The target is a bacterial SET domain-containing protein.

Target sequence: MTLYNSKNRNGLMVKRSSAGLGLFANKKIIQGTFITEYTGDLITTEEADKRGGKYLFRIDPKWVVDGKNRTNLARYINHCCRPNCEVIINRKMILIYALKDIMKGEEINYDYGKEYFLTYIKPHGCLCPYCKANGFLK

Starting minibinder sequence: MVKENVYKLKDEDGNEHTLNIYDDPDDDDPGYSEFIVTLPLTEDDDDFVQILYVSDNPSGDPTEDDLKEIIEILSKIVGKKYTLLKKVPVN

Backbone model:
């Protein structure tokens, strides 16, 4: 199966990051710009708990988006404790916007939230740019 | 760890390009490989093609047949003929 993401649409590229693969700006992105939507199957919390997976995005107590499909570019957006993007949930859509100007070559990131961080990131040490630069790996 | 394979291609105009292929495995790998394939079209990487390619071989490395098919797909998308020059060692 072949999926095409031809041309530099929206100026985003998937590349190697310190935390696996990441999403990177391939052109300058102005503060406030819409980046992408975290897309996927809209499923109940019960189905999400049964299914499992690392791309489950909880939007409210009842609903979860399973962003496992690789057409969901937002699945490649890594966590940062001092992020350059924010997540806005509107009518069950998970929308990602630039919090500040993002220069060409910079990695796109947002704060995954305290619960996710304490459960899945902190036990292994946070590899985000802020934590690496400030030595917060314990 | 992300497995990476890097190749040099030559286009019909004689320009060299770097083809990058990442194996992007998930925990529930269904017995095939899924590759993120990137071909920058300009020296400054301002323009590029990026595709998801599925290989029947679950090894996480592209086979010779995978590479042939990938190059044919990229040539069709870009409208230029590419030939494989070599695989580049990854550090």
């Amino acid at each position: 199966m072949t999926l095409y993401n031809s041309k530099n649409r929206n100026g985003l590229m998937v590349k190697r990051s310190s935390a696996g693969l990441g999403l990177f700006a391939n052109k300058k992105i102005i503060q406030g710009t819409f980046i992408t939507e975290y897309t996927g199957d809209l499923i109940t919390t019960e189905e999400a708990d049964k299914r499992g997976g690392k791309y489950l995005f909880r939007i409210d107590p009842k609903w979860v988006v399973d962003g496992k499909n690789r057409t969901n570019l937002a699945r490649y957006i890594n966590h940062c404790c001092r992020p350059n993007c924010e997540v806005i949930i509107n009518r069950k859509m998970i929308l990602i916007y630039a919090l500040k100007d993002i220069m060409k070559g910079e990695e796109i990131n947002y704060d995954y939230g305290k619960e996710y961080f304490l459960t899945y990131i902190k036990p292994h040490g946070c590899l985000c740019p802020y934590c690496k630069a400030n030595g917060f790996l314990k | 760890m992300v497995k990476e394979n890097v190749y040099k291609l030559k286009d019909e105009d004689g320009n060299e390009h770097t083809l990058n292929i990442y194996d992007d495995p998930d925990d529930d790998d269904p017995g095939y490989s899924e590759f993120i394939v990137t071909l920058p079209l300009t020296e400054d990487d301002d323009d590029f093609v990026q595709i998801l390619y599925v290989s029947d071989n679950p090894s996480g490395d592209p086979t010779e047949d995978d590479l042939k098919e990938i190059i044919e797909i990229l040539s069709k998308i870009v409208g230029k003929k590419y030939t494989l020059l070599k695989k580049v060692p990854v550090n």

All structures and binding effects described here are computed predictions, not measurements.

Problem: Can I change the binder's glutamate 34 to tyrosine without losing binding?

Solution: Yes, predicted binding improves greatly. This strand position trades a salt bridge with target Arg70 for packing against it, which suggests that an aromatic ring suits the arginine's flat face. The variant becomes the parent, the best design so far, on which the next step builds.

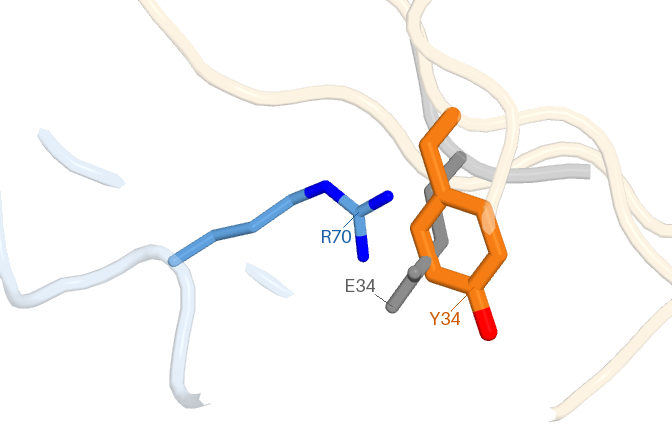
Glutamate 34 to tyrosine beside target Arg70, with the old side chain gray, the new one orange and the target's residue blue. Only one of the repeated predictions is pictured each time, with dashes for its possible hydrogen bonds; the text counts only contacts that most of the models share.

Problem: Would one expect lysine 3 to glutamate with aspartate 23 to phenylalanine to bind less well than the parent?

Solution: Yes, much weaker binding is expected, and the parent stays. The old residues only graze target Arg16 and Leu21, and the new ones make no lasting contact. Their binder neighbours Val2, Tyr22 and Asp24 lose contacts, which may outweigh gains elsewhere.

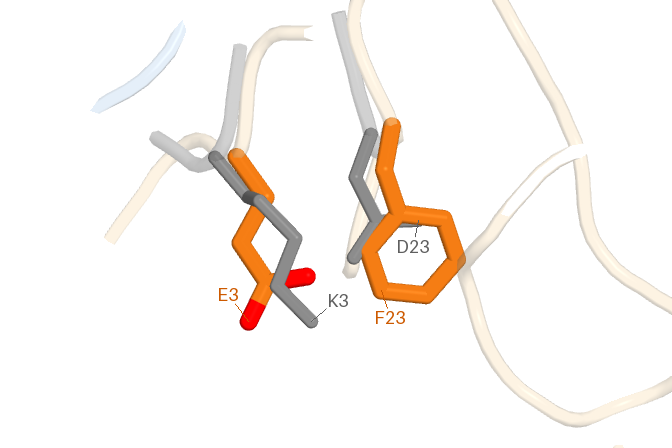
Lysine 3 to glutamate and aspartate 23 to phenylalanine, with no target residue near enough to draw.

Problem: After aspartate 26 to arginine and aspartate 47 to serine, does binding go down?

Solution: Yes, predicted binding falls sharply, so neither is kept. In a binder loop, Arg26 reaches target Tyr55 but gives up the salt bridge to Arg70, and its positive charge probably suits this basic patch poorly. Position 47 loses a faint contact with target Lys7.

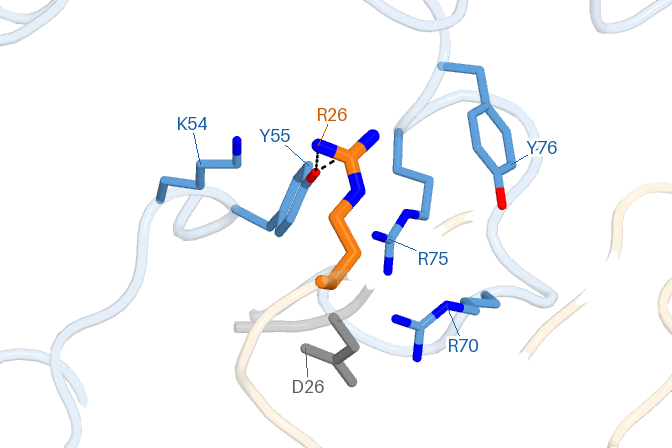
Aspartate 26 to arginine among target Lys54, Tyr55, Arg70, Arg75 and Tyr76.

Problem: Can I order lysine 3 to aspartate with aspartate 46 to tyrosine and keep the parent's binding?

Solution: No, predicted binding drops, and the parent stands. Loop residue 46 exchanges its salt bridge with target Lys104 for glancing contacts with Asn26 and Lys27. Position 3 still brushes target Arg16, but binder Val2 and Glu4 each loosen their hold on that arginine.

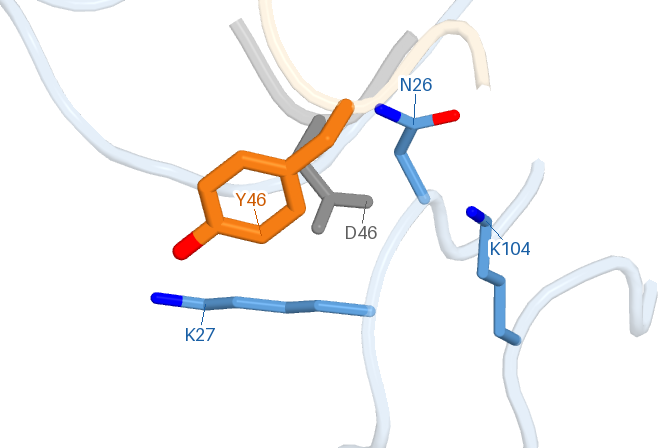
Aspartate 46 to tyrosine near target Asn26, Lys27 and Lys104.

Problem: Would one anticipate weaker binding from aspartate 46 to glutamine with isoleucine 51 to lysine?

Solution: Yes, weaker binding is predicted, and both are dropped. Neutral Gln46 cannot keep the salt bridge to target Lys104, while strand residue 51 shifts from target Tyr4 to Leu3. Either substitution could be responsible.

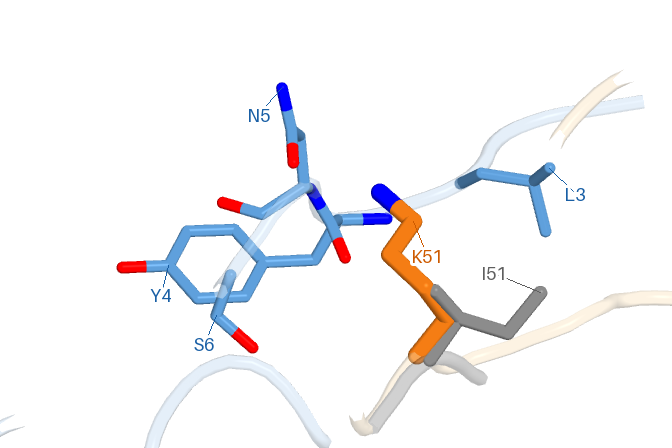
Isoleucine 51 to lysine beside target Leu3, Tyr4, Asn5 and Ser6.

Problem: Does binding fall after glutamine 50 to phenylalanine and valine 78 to aspartate?

Solution: Yes, it is predicted to fall steeply, so the parent remains. Binder Phe50 touches more of the target, and helix residue Asp78 pairs with target Lys7. However, the glutamine's hydrogen bond to the backbone of target Val14 disappears, and the added contacts may not make up for it.

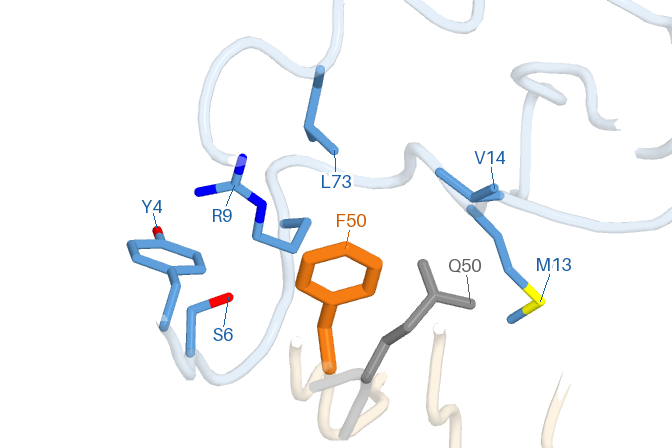
Glutamine 50 to phenylalanine among target Tyr4, Ser6, Arg9, Val14 and Leu73.

Problem: Can I change aspartate 26 to glutamate and valine 49 to aspartate without worrying about binding?

Solution: No, binding is expected to drop, and neither is retained. The longer Glu26 leaves target Arg70 for Lys54, Tyr55 and Arg75. Binder Asp49 still lies against target Lys7, but aspartate generally suits a strand less well than valine, which may contribute.

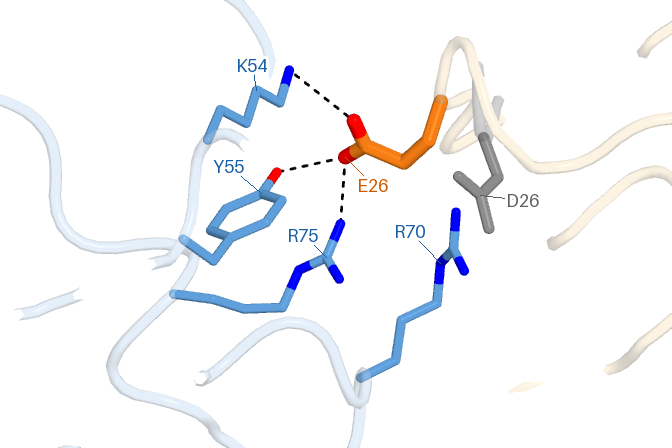
Aspartate 26 to glutamate with target Lys54, Tyr55, Arg70 and Arg75.

Problem: Should tyrosine 22 to tryptophan with isoleucine 36 to tryptophan bind less well than the parent?

Solution: No, comparable binding is predicted, and the parent is kept. On the binder's strands, Trp36 retains target Val14 and adds Tyr4, Leu73 and Tyr76, while Trp22 loses target Leu21. Contacts around target Arg70 also rearrange, so gains and losses may cancel.

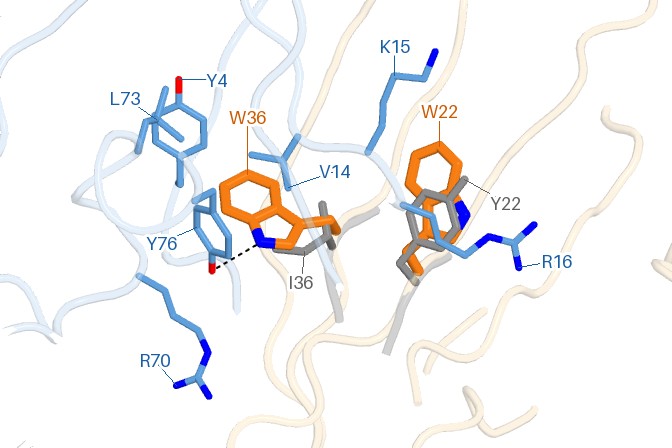
Isoleucine 36 to tryptophan and tyrosine 22 to tryptophan near target Tyr4, Val14, Lys15, Arg16, Leu73 and Tyr76.

Problem: After glutamate 4 to aspartate and tyrosine 53 to glutamine, does binding decline?

Solution: Yes, predicted binding declines, and both are set aside. The shorter Asp4 keeps the salt bridge to target Arg16 but no longer rests against it. That loss may matter more than the hydrogen bond binder Gln53 gains with target Thr2.

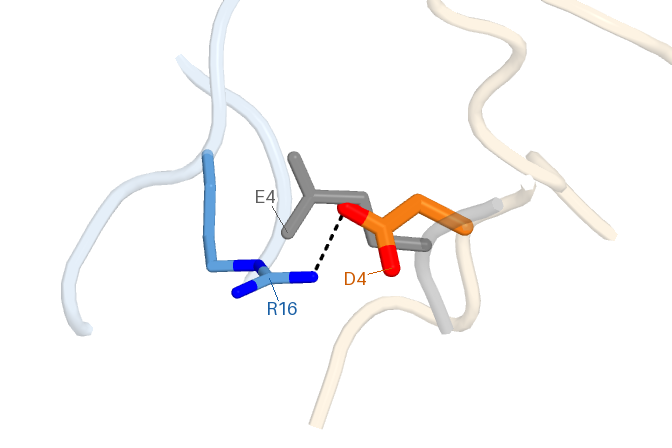
Glutamate 4 to aspartate beside target Arg16.

Problem: Can I order tyrosine 32 to lysine with isoleucine 77 to tryptophan without sacrificing binding?

Solution: Yes, binding is predicted to improve, and this becomes the parent. From the binder's helix, the large Trp77 ring settles against target Leu3 and Asn5, where isoleucine only skims Asn5. Loop position 32 has no stable contact either way, but this step cannot separate the two effects.

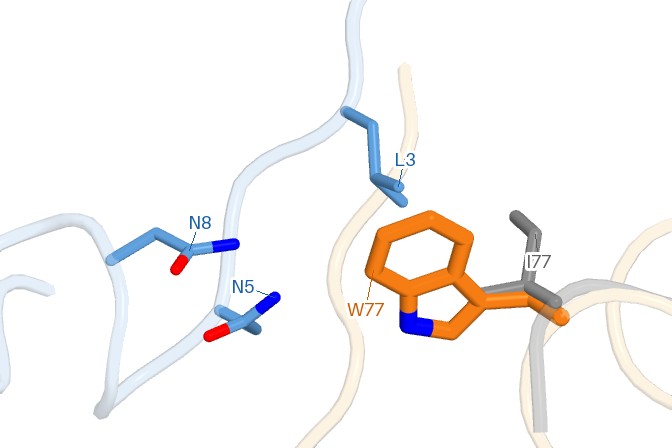
Isoleucine 77 to tryptophan near target Leu3, Asn5 and Asn8.

Problem: Would one expect glutamine 50 to asparagine to weaken binding?

Solution: Yes, far weaker binding is expected, so Gln50 stays. Asparagine still bonds to the backbone of target Val14, but its own backbone pairing moves from target Tyr4 to Ser6. The shorter side chain plausibly reaches its partner only by disturbing the strand alignment.

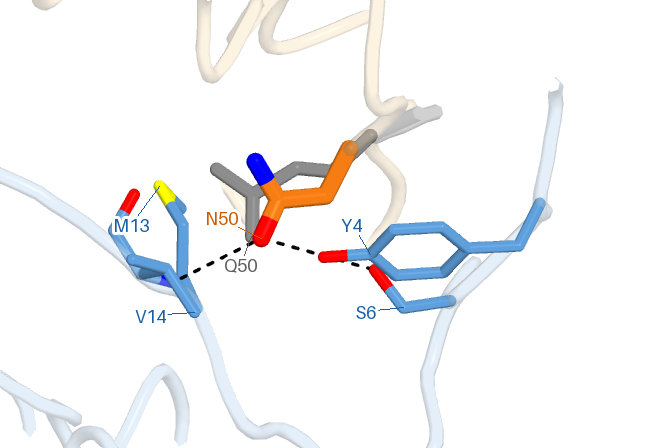
Glutamine 50 to asparagine among target Tyr4, Ser6, Met13 and Val14.

Problem: Does binding go down with isoleucine 36 to proline and aspartate 47 to glutamate?

Solution: Yes, predicted binding goes down greatly, and both are discarded. Binder Pro36 loses the packing against target Val14 and, lacking a backbone amide hydrogen, may disrupt its strand. Binder Glu47 also loses the hydrogen bond to target Ser6.

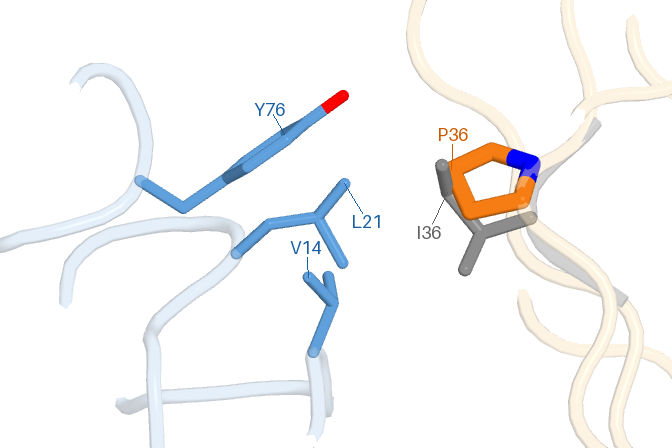
Isoleucine 36 to proline near target Val14, Leu21 and Tyr76.

Problem: Can I change threonine 83 to lysine at no cost to binding?

Solution: Yes, predicted binding holds steady. Neither side chain makes lasting contact with the target from this strand, and the parent is unchanged.

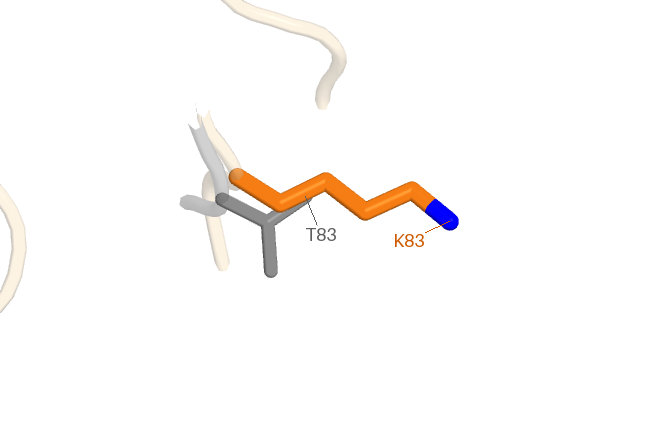
Threonine 83 to lysine, with no target residue close enough to show.

Problem: Would aspartate 24 to isoleucine with phenylalanine 48 to leucine bind less well than the parent?

Solution: Yes, much weaker binding is predicted, and neither is adopted. In the parent, Asp24 forms salt bridges with target Arg70 and Arg75, while Phe48 lies against target Ser6, Met13 and Asn26. The variant cannot be placed reliably on the target, so blaming the lost charge or ring is only an inference.

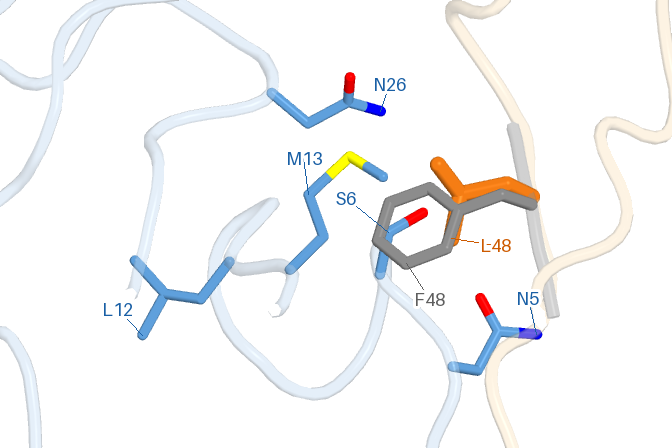
Phenylalanine 48 to leucine with target Ser6, Met13 and Asn26.

Problem: After asparagine 5 to aspartate and tryptophan 77 to isoleucine, does binding fall?

Solution: No, predicted binding stays level, and the parent remains. Position 5 stays out of contact. The tryptophan's contacts vanish, but binder Ile51 and Leu52 pick up target Thr2 and Leu3, perhaps compensating. Binder Trp77 therefore seems dispensable here.

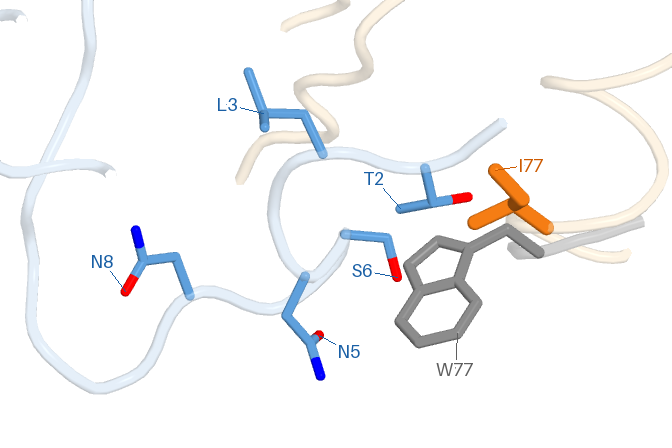
Tryptophan 77 to isoleucine near target Thr2, Leu3 and Asn5.

Problem: Can I order valine 2 to glycine with tryptophan 77 to leucine without losing binding?

Solution: No, predicted binding drops sharply, so neither is kept. Binder Gly2 makes a backbone hydrogen bond to target Arg16 but has no side chain to fit against Arg16, Gly20 and Leu21. Binder Leu77 hardly reaches the target. Since the previous step tolerates losing tryptophan, the missing valine is the likelier cause.

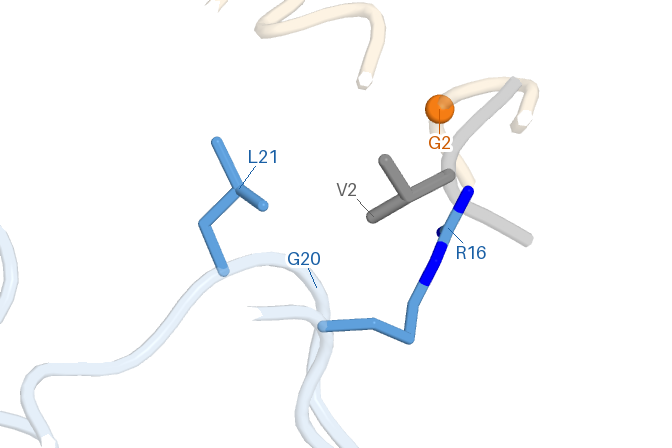
Valine 2 to glycine beside target Arg16, Gly20 and Leu21.

Problem: Would one anticipate weaker binding from proline 30 to glutamate with proline 40 to tyrosine?

Solution: No, better binding is predicted, and both are kept. Strand residue Tyr40 takes over from binder Thr38 against target Met13, a good partner for an aromatic ring. Binder Glu30 makes no stable contact, but neighbouring Asp29 gains a salt bridge to target Arg70, possibly because the loop is freer. Either substitution may supply the gain.

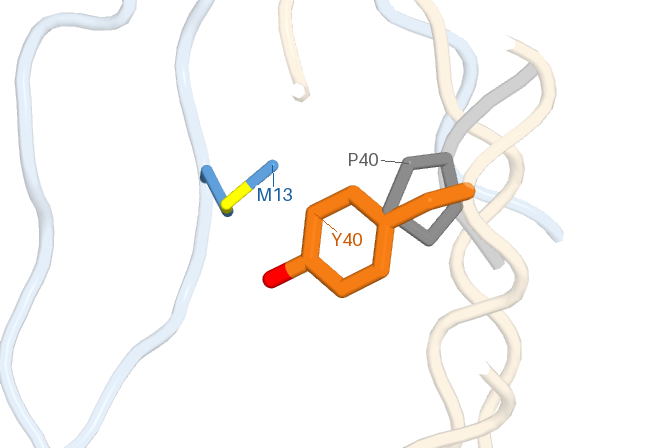
Proline 40 to tyrosine beside target Met13.

This last variant is the best overall, with far better predicted binding than the start. It carries proline 30 to glutamate, tyrosine 32 to lysine, glutamate 34 to tyrosine, proline 40 to tyrosine and isoleucine 77 to tryptophan.

Final sequence: MVKENVYKLKDEDGNEHTLNIYDDPDDDDEGKSYFIVTLYLTEDDDDFVQILYVSDNPSGDPTEDDLKEIIEILSKWVGKKYTLLKKVPVN

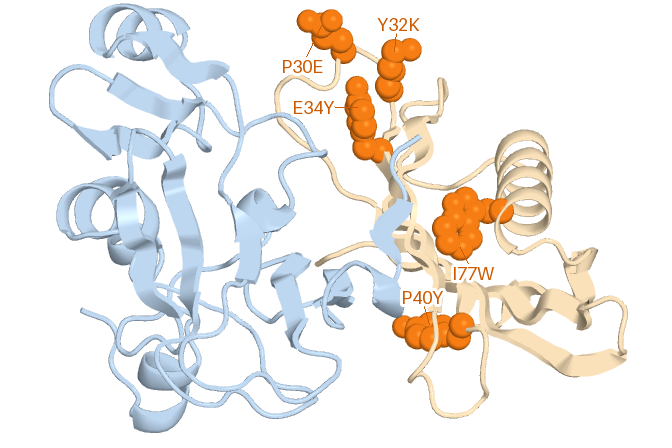
The final complex, with the target pale blue, the binder pale orange and side chains that differ from the start as orange spheres.

Against this target, the predictions favor a binder that meets target Arg70 with an aromatic ring at position 34 and surrounds that basic patch with aspartates at 24, 26 and 29. They also favor glutamine at 50, which reaches the backbone of target Val14 while its strand pairs with the target's first residues. Positions 34 and 50 have the clearest support, from single substitutions.

Paired substitutions suggest keeping binder Val2 and Glu4 against target Arg16, a hydrophobic residue at 36 against target Val14, aromatics at 40 and 48 around target Met13, and an acid at 46 for target Lys104. Binder positions 77 and 83 appear more forgiving. The predictions disfavor asparagine at 50 and, less certainly, phenylalanine there, a positive charge at 26, proline at 36 and glycine at 2.